The site on oxygen-independent coproporphyrinogen III oxidase from Enterobacteriaceae posed a problem of mixed chemistry. Hydrophobic side chains from a helix and nearby strands and loops lay among amides and charged groups, so a binder had to cover greasy surface without stranding polar atoms away from water.

Target sequence: MCSIIYARKVFNRLSMGVQDFNKEVQRLVNREQDEELIFMLLNHARNIGFTSTNIDLIYGLPKQTPESFAFTLQRVTELNPDRLSVFNYAHLPTLFAAQRKIKNTDLPSAQQKLDILQETIVSLTQAGYQFIGMDHFARPDDELAVAPARRRATP

Starting minibinder, 66 residues in three helices: GYESILDLIEEAAEEIKNIDDEEEKRKHFTKLKKLIQKLADNPKDPEFRKKLIKMREDIIEELKKQ

Folding the sequences together gives this model.
């Protein structure tokens, strides 16, 4: 697992790797980060002309629960990104040394991961995002939301 | 894209099959079935929807074994 906060620019779009705002989860995956800084970076990006903002989140991290992730989702929707990408955690300690400190007993079961995913869909759709495929959510007026609707053939 | 979710559903179904208490097993299969239906209600990919419906049918068959 990458433990670094990152931002990417592709055609005036910004993507921020947040993963989770829960402090215990952040500490367990060695990815503590300043929420205020993320807020400031997103606002600055909008002011200097980025046309779309995206936040990356991960479900299924150690000690994550539907309730704790719902809180993270609330904070993320207050940041009002244009898109969200919500990925399933890949626990690969043989490939990533940083993951070797994570206890298997701290990882959500497959059922618990699906409970977190269900909470994600509920929370984000209630906040006005459209579920686009399995990993992506977007505001209704975003290019990603419009493009999938335009490509869908009518019978 | 969709393979991660399908793998997770399959893993959850195997976890549920290993539950000893029949009432608890039924409860968890029912919950999984409902989630699969929610995912299938609005897919962008007909093949993904087809696979989800098949998984839902498999769970229904598991529930009938009770």
């Amino acid at each position: 697992m990458c433990s670094i906060i990152y931002a990417r620019k592709v055609f005036n779009r910004l993507s921020m790797g947040v993963q989770d705002f829960n402090k215990e989860v952040q500490r367990l995956v060695n990815r503590e980060q300043d929420e205020e800084l993320i807020f400031m970076l997103l606002n600055h990006a909008r002011n200097i002309g980025f046309t779309s903002t995206n936040i990356d989140l991960i479900y299924g991290l150690p000690k994550q629960t539907p309730e704790s992730f719902a809180f993270t989702l609330q904070r993320v929707t207050e940041l009002n990104p244009d898109r969200l990408s919500v990925f399933n955690y890949a626990h690969l300690p043989t490939l990533f040394a940083a993951q070797r400190k994570i206890k298997n007993t701290d990882l959500p079961s497959a059922q618990q991961k699906l409970d977190i995913l269900q909470e994600t869909i509920v929370s984000l759709t209630q906040a006005g995002y459209q579920f686009i495929g399995m990993d992506h959510f977007a505001r209704p007026d975003d290019e990603l939301a419009v493009a999938p609707a335009r490509r869908r053939a009518t019978p | 894209g969709y393979e991660s979710i399908l793998d997770l559903i399959e893993e959850a179904a195997e976890e549920i099959k290993n539950i000893d208490d029949e009432e608890e097993k039924r409860k968890h299969f029912t919950k999984l079935k409902k989630l699969i239906q929610k995912l299938a209600d609005n897919p962008k990919d007909p093949e993904f929807r087809k696979k989800l419906i098949k998984m839902r049918e498999d769970i229904i068959e598991e529930l009938k074994k009770q």

Structures and outcomes alike were computed rather than measured, with binding predicted from a model's assessment of each interface. Each candidate was made from, and compared with, the best design so far, called the reference. Residues belong to the binder unless marked as the target's.

## Candidate 1: I5→Q

I5, in helix 1, rested against target M134. Substituting glutamine was predicted to be neutral, and the starting design remained the reference. Q5 hydrogen-bonded to target D135, and N42 to the backbone of target F131. These polar gains may have just offset the lost hydrophobic contact.

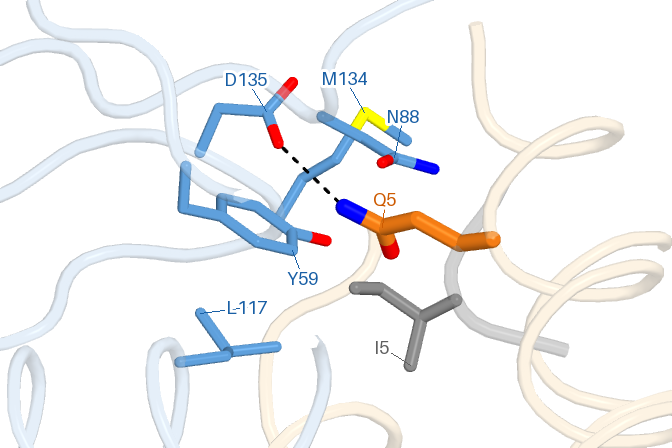
I5→Q near target M134 and D135, with the old side chain gray, the new one orange and target residues blue. Each close-up shows one of several predicted models, with close polar atoms joined by dashes; the description keeps to bonds found in a majority of the models.

## Candidate 2: L35→T

In helix 2, L35 lay against target L114 and Q118. The threonine candidate ranked about level and was not kept. T35 hydrogen-bonded to target Q111, while I5 and K38 gained packing, but E15 lost its hydrogen bonds to that glutamine and I16 its contact. One set of interactions seems to have been traded for another.

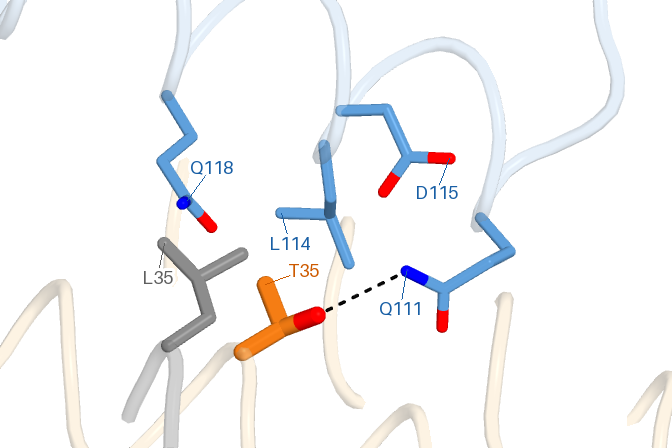
L35→T with target Q111, L114, D115 and Q118.

## Candidate 3: K31→I

K31, in helix 2, formed a salt bridge with target D115. With isoleucine there, the design came out behind in the prediction. I31 found no lasting partner, probably because a short, uncharged side chain could neither reach nor complement the carboxylate.

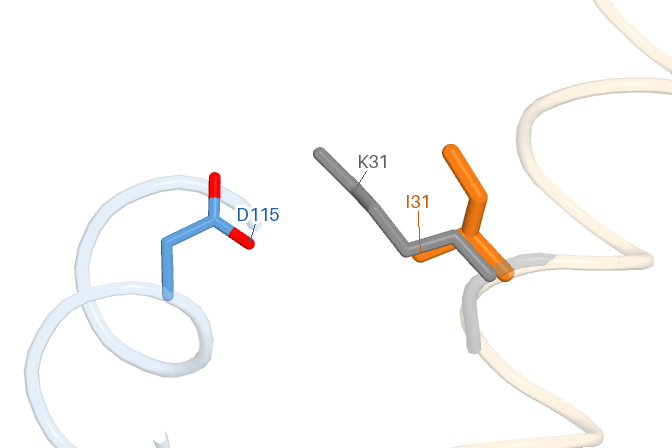
K31→I with target D115.

## Candidate 4: F48→H

F48, in helix 3, leaned on target M134. Histidine ranked better, and this candidate became the reference. H48 kept the methionine contact, and K38 now met target I121. A smaller, more polar ring may have let the helices settle differently, though the contacts did not establish the cause.

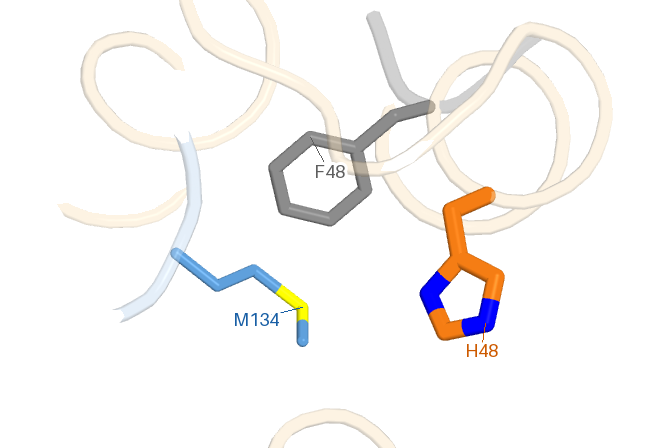
F48→H beside target M134.

## Candidate 5: Y2→S and E15→L

Both substitutions fell in helix 1. In the reference, Y2 touched target F87, while E15 lay against target A110 and Q111, hydrogen-bonding to both backbones and to the glutamine side chain. The pair ranked far worse. The binder could not be placed with confidence. Losing the glutamate's hydrogen bonds was a plausible cause, but this candidate alone could not separate the two changes.

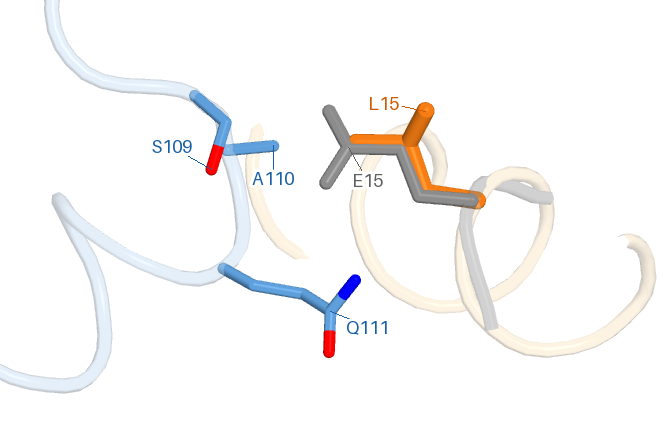
E15→L near target S109, A110 and Q111, with the variant laid onto the earlier design's pose.

## Candidate 6: L39→F

L39, in helix 2, packed against target F131. Enlarging it to phenylalanine was predicted to be deleterious. The ring touched target L117 and M134 as well as F131, so lost contact was not the explanation. Its rigid bulk may have fitted less comfortably than leucine.

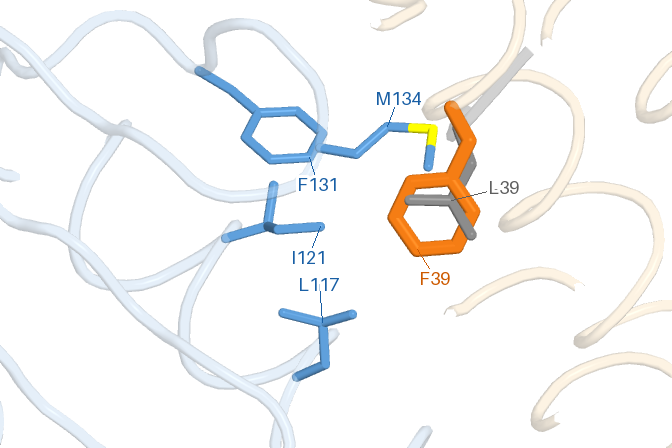
L39→F among target L117, I121, F131 and M134.

## Candidate 7: Y2→Q

Glutamine replaced Y2, the helix 1 residue next to target F87. The ranking hardly moved, and the reference stood. Q2 had no persistent contact with the target, suggesting that the tyrosine's contact had contributed little.

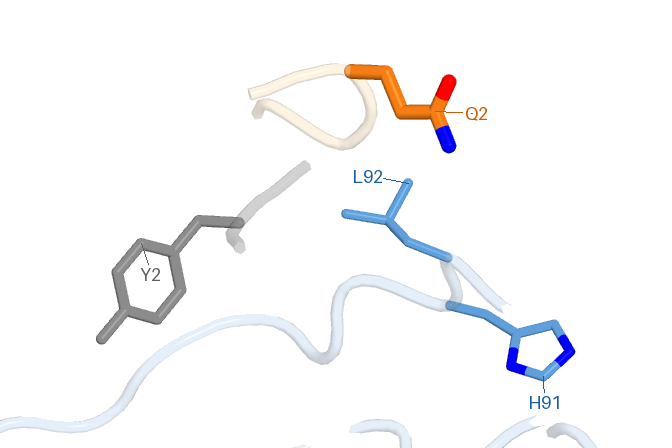
Y2→Q near target H91 and L92, with the old binder laid onto the new pose.

## Candidate 8: E15→L

Here leucine alone replaced E15, the hydrogen-bonding partner of target A110 and Q111. The candidate came out far behind in the prediction. No reliable binding pose emerged, so this substitution was sufficient to account for candidate 5. Backbone NH groups at the start of a helix lack partners within it, and the glutamate probably capped those of the target helix, which leucine cannot do.

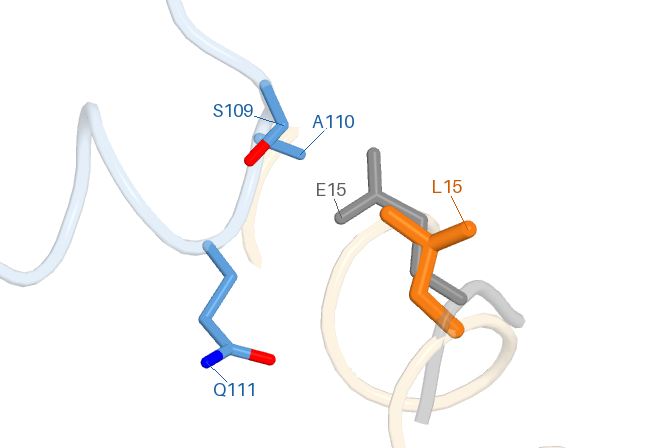
E15→L beside target S109, A110 and Q111.

## Candidate 9: L8→M

L8, in helix 1, nestled among target A110, K113 and L114. Methionine ranked worse. It kept those neighbors and reached target Y59 and N88, while I9 gained contact with target L114 and E15 stopped packing against target A110. The longer, more flexible chain may have disturbed the seating of helix 1.

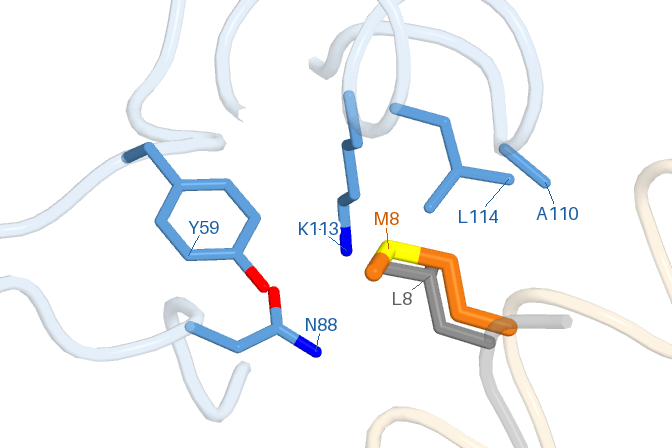
L8→M among target Y59, N88, A110, K113 and L114.

## Candidate 10: L8→E

The same leucine, between target A110, K113 and L114, was changed to glutamate. This was predicted to be strongly deleterious. The binder took a different pose, in which E8 had no stable target contact. Burying a carboxylate in a largely nonpolar patch was probably too costly, even with a lysine nearby.

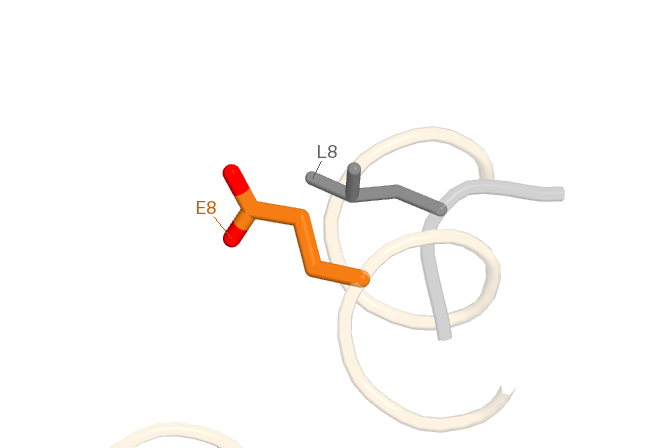
L8→E with the old binder laid onto the new pose and no target residue close enough to draw.

## Candidate 11: L35→F and L39→F

Two helix 2 leucines became phenylalanines: L35, which touched target L114, and L39, which touched target F131. The result ranked worse than the reference. The rings kept those partners and added target Q118 and I121, respectively. The pose shifted, with I5 and I9 gaining contacts and K38 losing target I121. Crowding was plausible, but L39→F had already ranked worse alone, so the effect of F35 remained unclear.

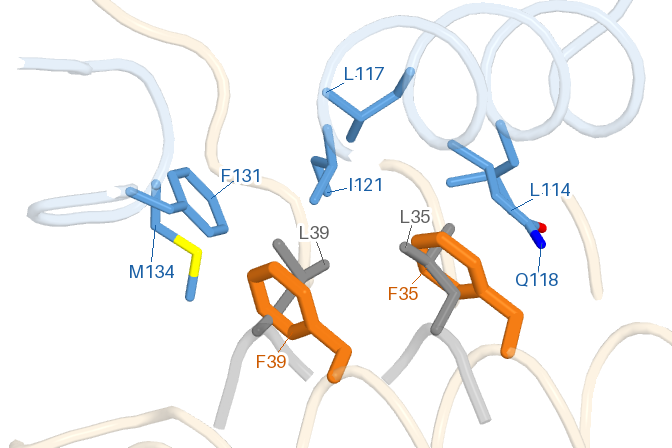
L35→F and L39→F with target L114, Q118, I121 and F131.

## Candidate 12: P43→A and R49→H

P43, in the loop after helix 2, grazed target G133, and R49, in helix 3, had no consistent target partner. With alanine and histidine in their places, the design came out ahead in the prediction and became the reference. A43 only brushed target M134, H49 remained unengaged, and S4 regained a hydrogen bond to target N88 seen in the starting design. The benefit may have been indirect, through loop geometry or charge, and could not be assigned to either substitution.

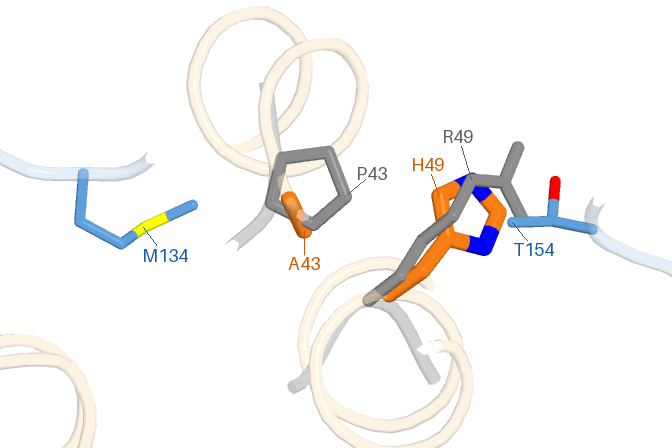
P43→A and R49→H with target M134 and T154.

## Candidate 13: I16→W and A43→G

I16, in helix 1, sat against target Q111, and loop residue A43 lightly touched target M134. Tryptophan and glycine together ranked far worse. The modelled complex was too uncertain to read contacts from. The indole may have crowded the region beside E15, or glycine may have loosened the loop, but neither was tried alone.

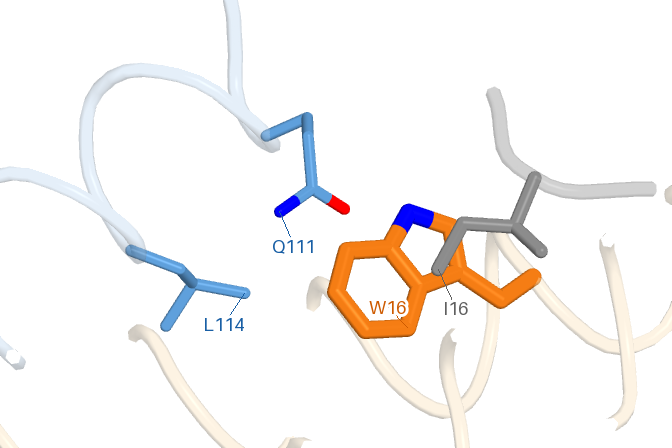
I16→W near target Q111 and L114.

## Candidate 14: A12→S

A12, in helix 1, fitted closely against target A110 and Q111. Serine made no appreciable difference to the prediction, and alanine was retained. S12 kept both contacts, presumably being small enough for the same space.

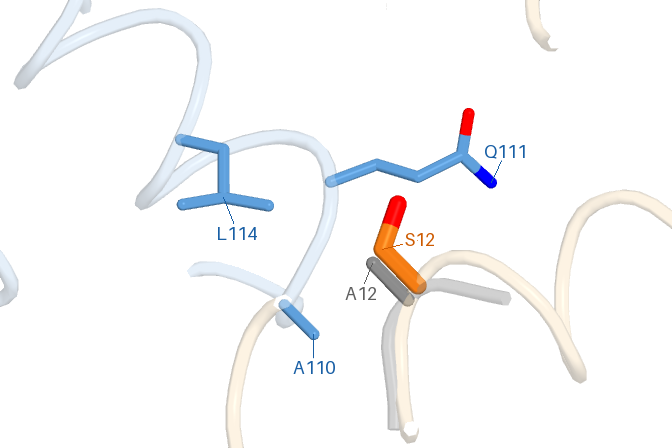
A12→S with target A110, Q111 and L114.

## Candidate 15: K44→R

Loop residue K44 made glancing contact with target I132, G133 and R152. Arginine was predicted to be neutral and was not carried forward. R44 lay against target A149 instead, apparently an even exchange that preserved the positive charge.

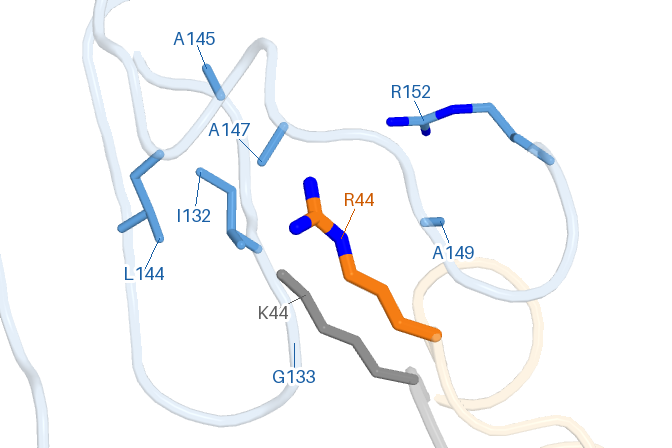
K44→R near target I132, G133, A149 and R152.

## Candidate 16: A12→M and E15→S

A12 and E15 both faced target A110 and Q111 from helix 1, with the glutamate supplying the hydrogen bonds. Methionine and serine put the candidate far behind in the prediction. It had no dependable placement on the target. Methionine may have been too large for the gap, or serine too short to reach the target backbone, and their shares could not be separated.

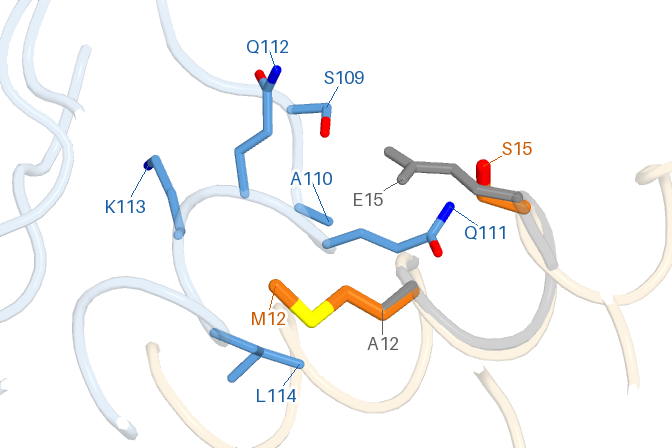
A12→M and E15→S near target A110, Q111 and L114, with the variant laid onto the earlier design's pose.

## Candidate 17: H28→N

H28, in helix 2, hydrogen-bonded to target Q111. Asparagine ranked about the same, leaving the reference unchanged. N28 only skimmed the glutamine, which suggested that this hydrogen bond was dispensable.

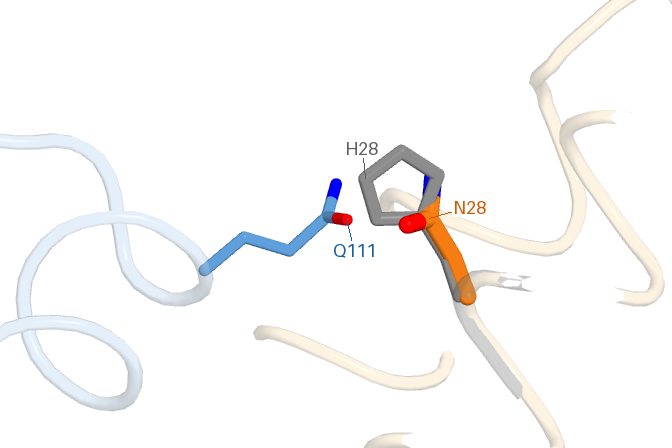
H28→N beside target Q111.

## The final design and what the predictions favored

The best design overall was candidate 12, carrying P43→A, F48→H and R49→H. It ranked far better than the start, and its interface was predicted with confidence.

Final sequence: GYESILDLIEEAAEEIKNIDDEEEKRKHFTKLKKLIQKLADNAKDPEHHKKLIKMREDIIEELKKQ

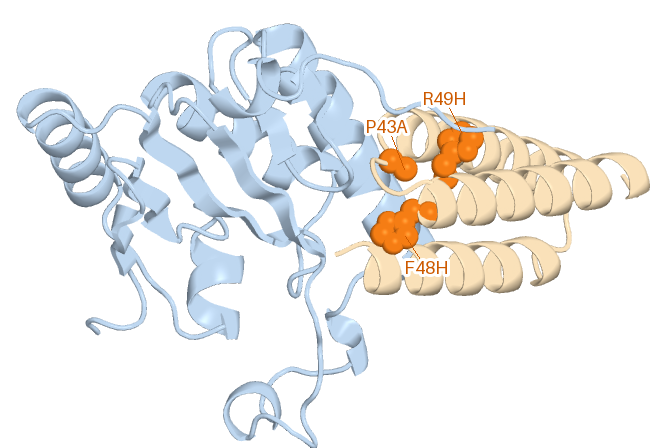
The final complex, with the target pale blue, the binder pale orange and side chains that differ from the start as orange spheres.

The predictions favored two polar anchors: glutamate at binder position 15, hydrogen-bonded to target A110 and Q111, and lysine at 31, paired with target D115. They also favored moderately sized hydrophobic side chains, with leucine at 8 against target A110, K113 and L114, and leucine at 39 against target F131 and M134. Small residues, alanine or serine, suited position 12. Histidine was preferred to phenylalanine at 48, beside target M134, while A43 and H49 were supported only as a pair. Positions 2, 5, 28, 35 and 44 each tolerated a polar replacement.

The predictions argued against making either anchor hydrophobic, placing an acidic or longer side chain at 8, or putting phenylalanine at 39. Bulk at 12 or 16 was also suspect, though tested only in combination. Side chains that touched more of this target often ranked worse, so fit appeared to matter more than reach.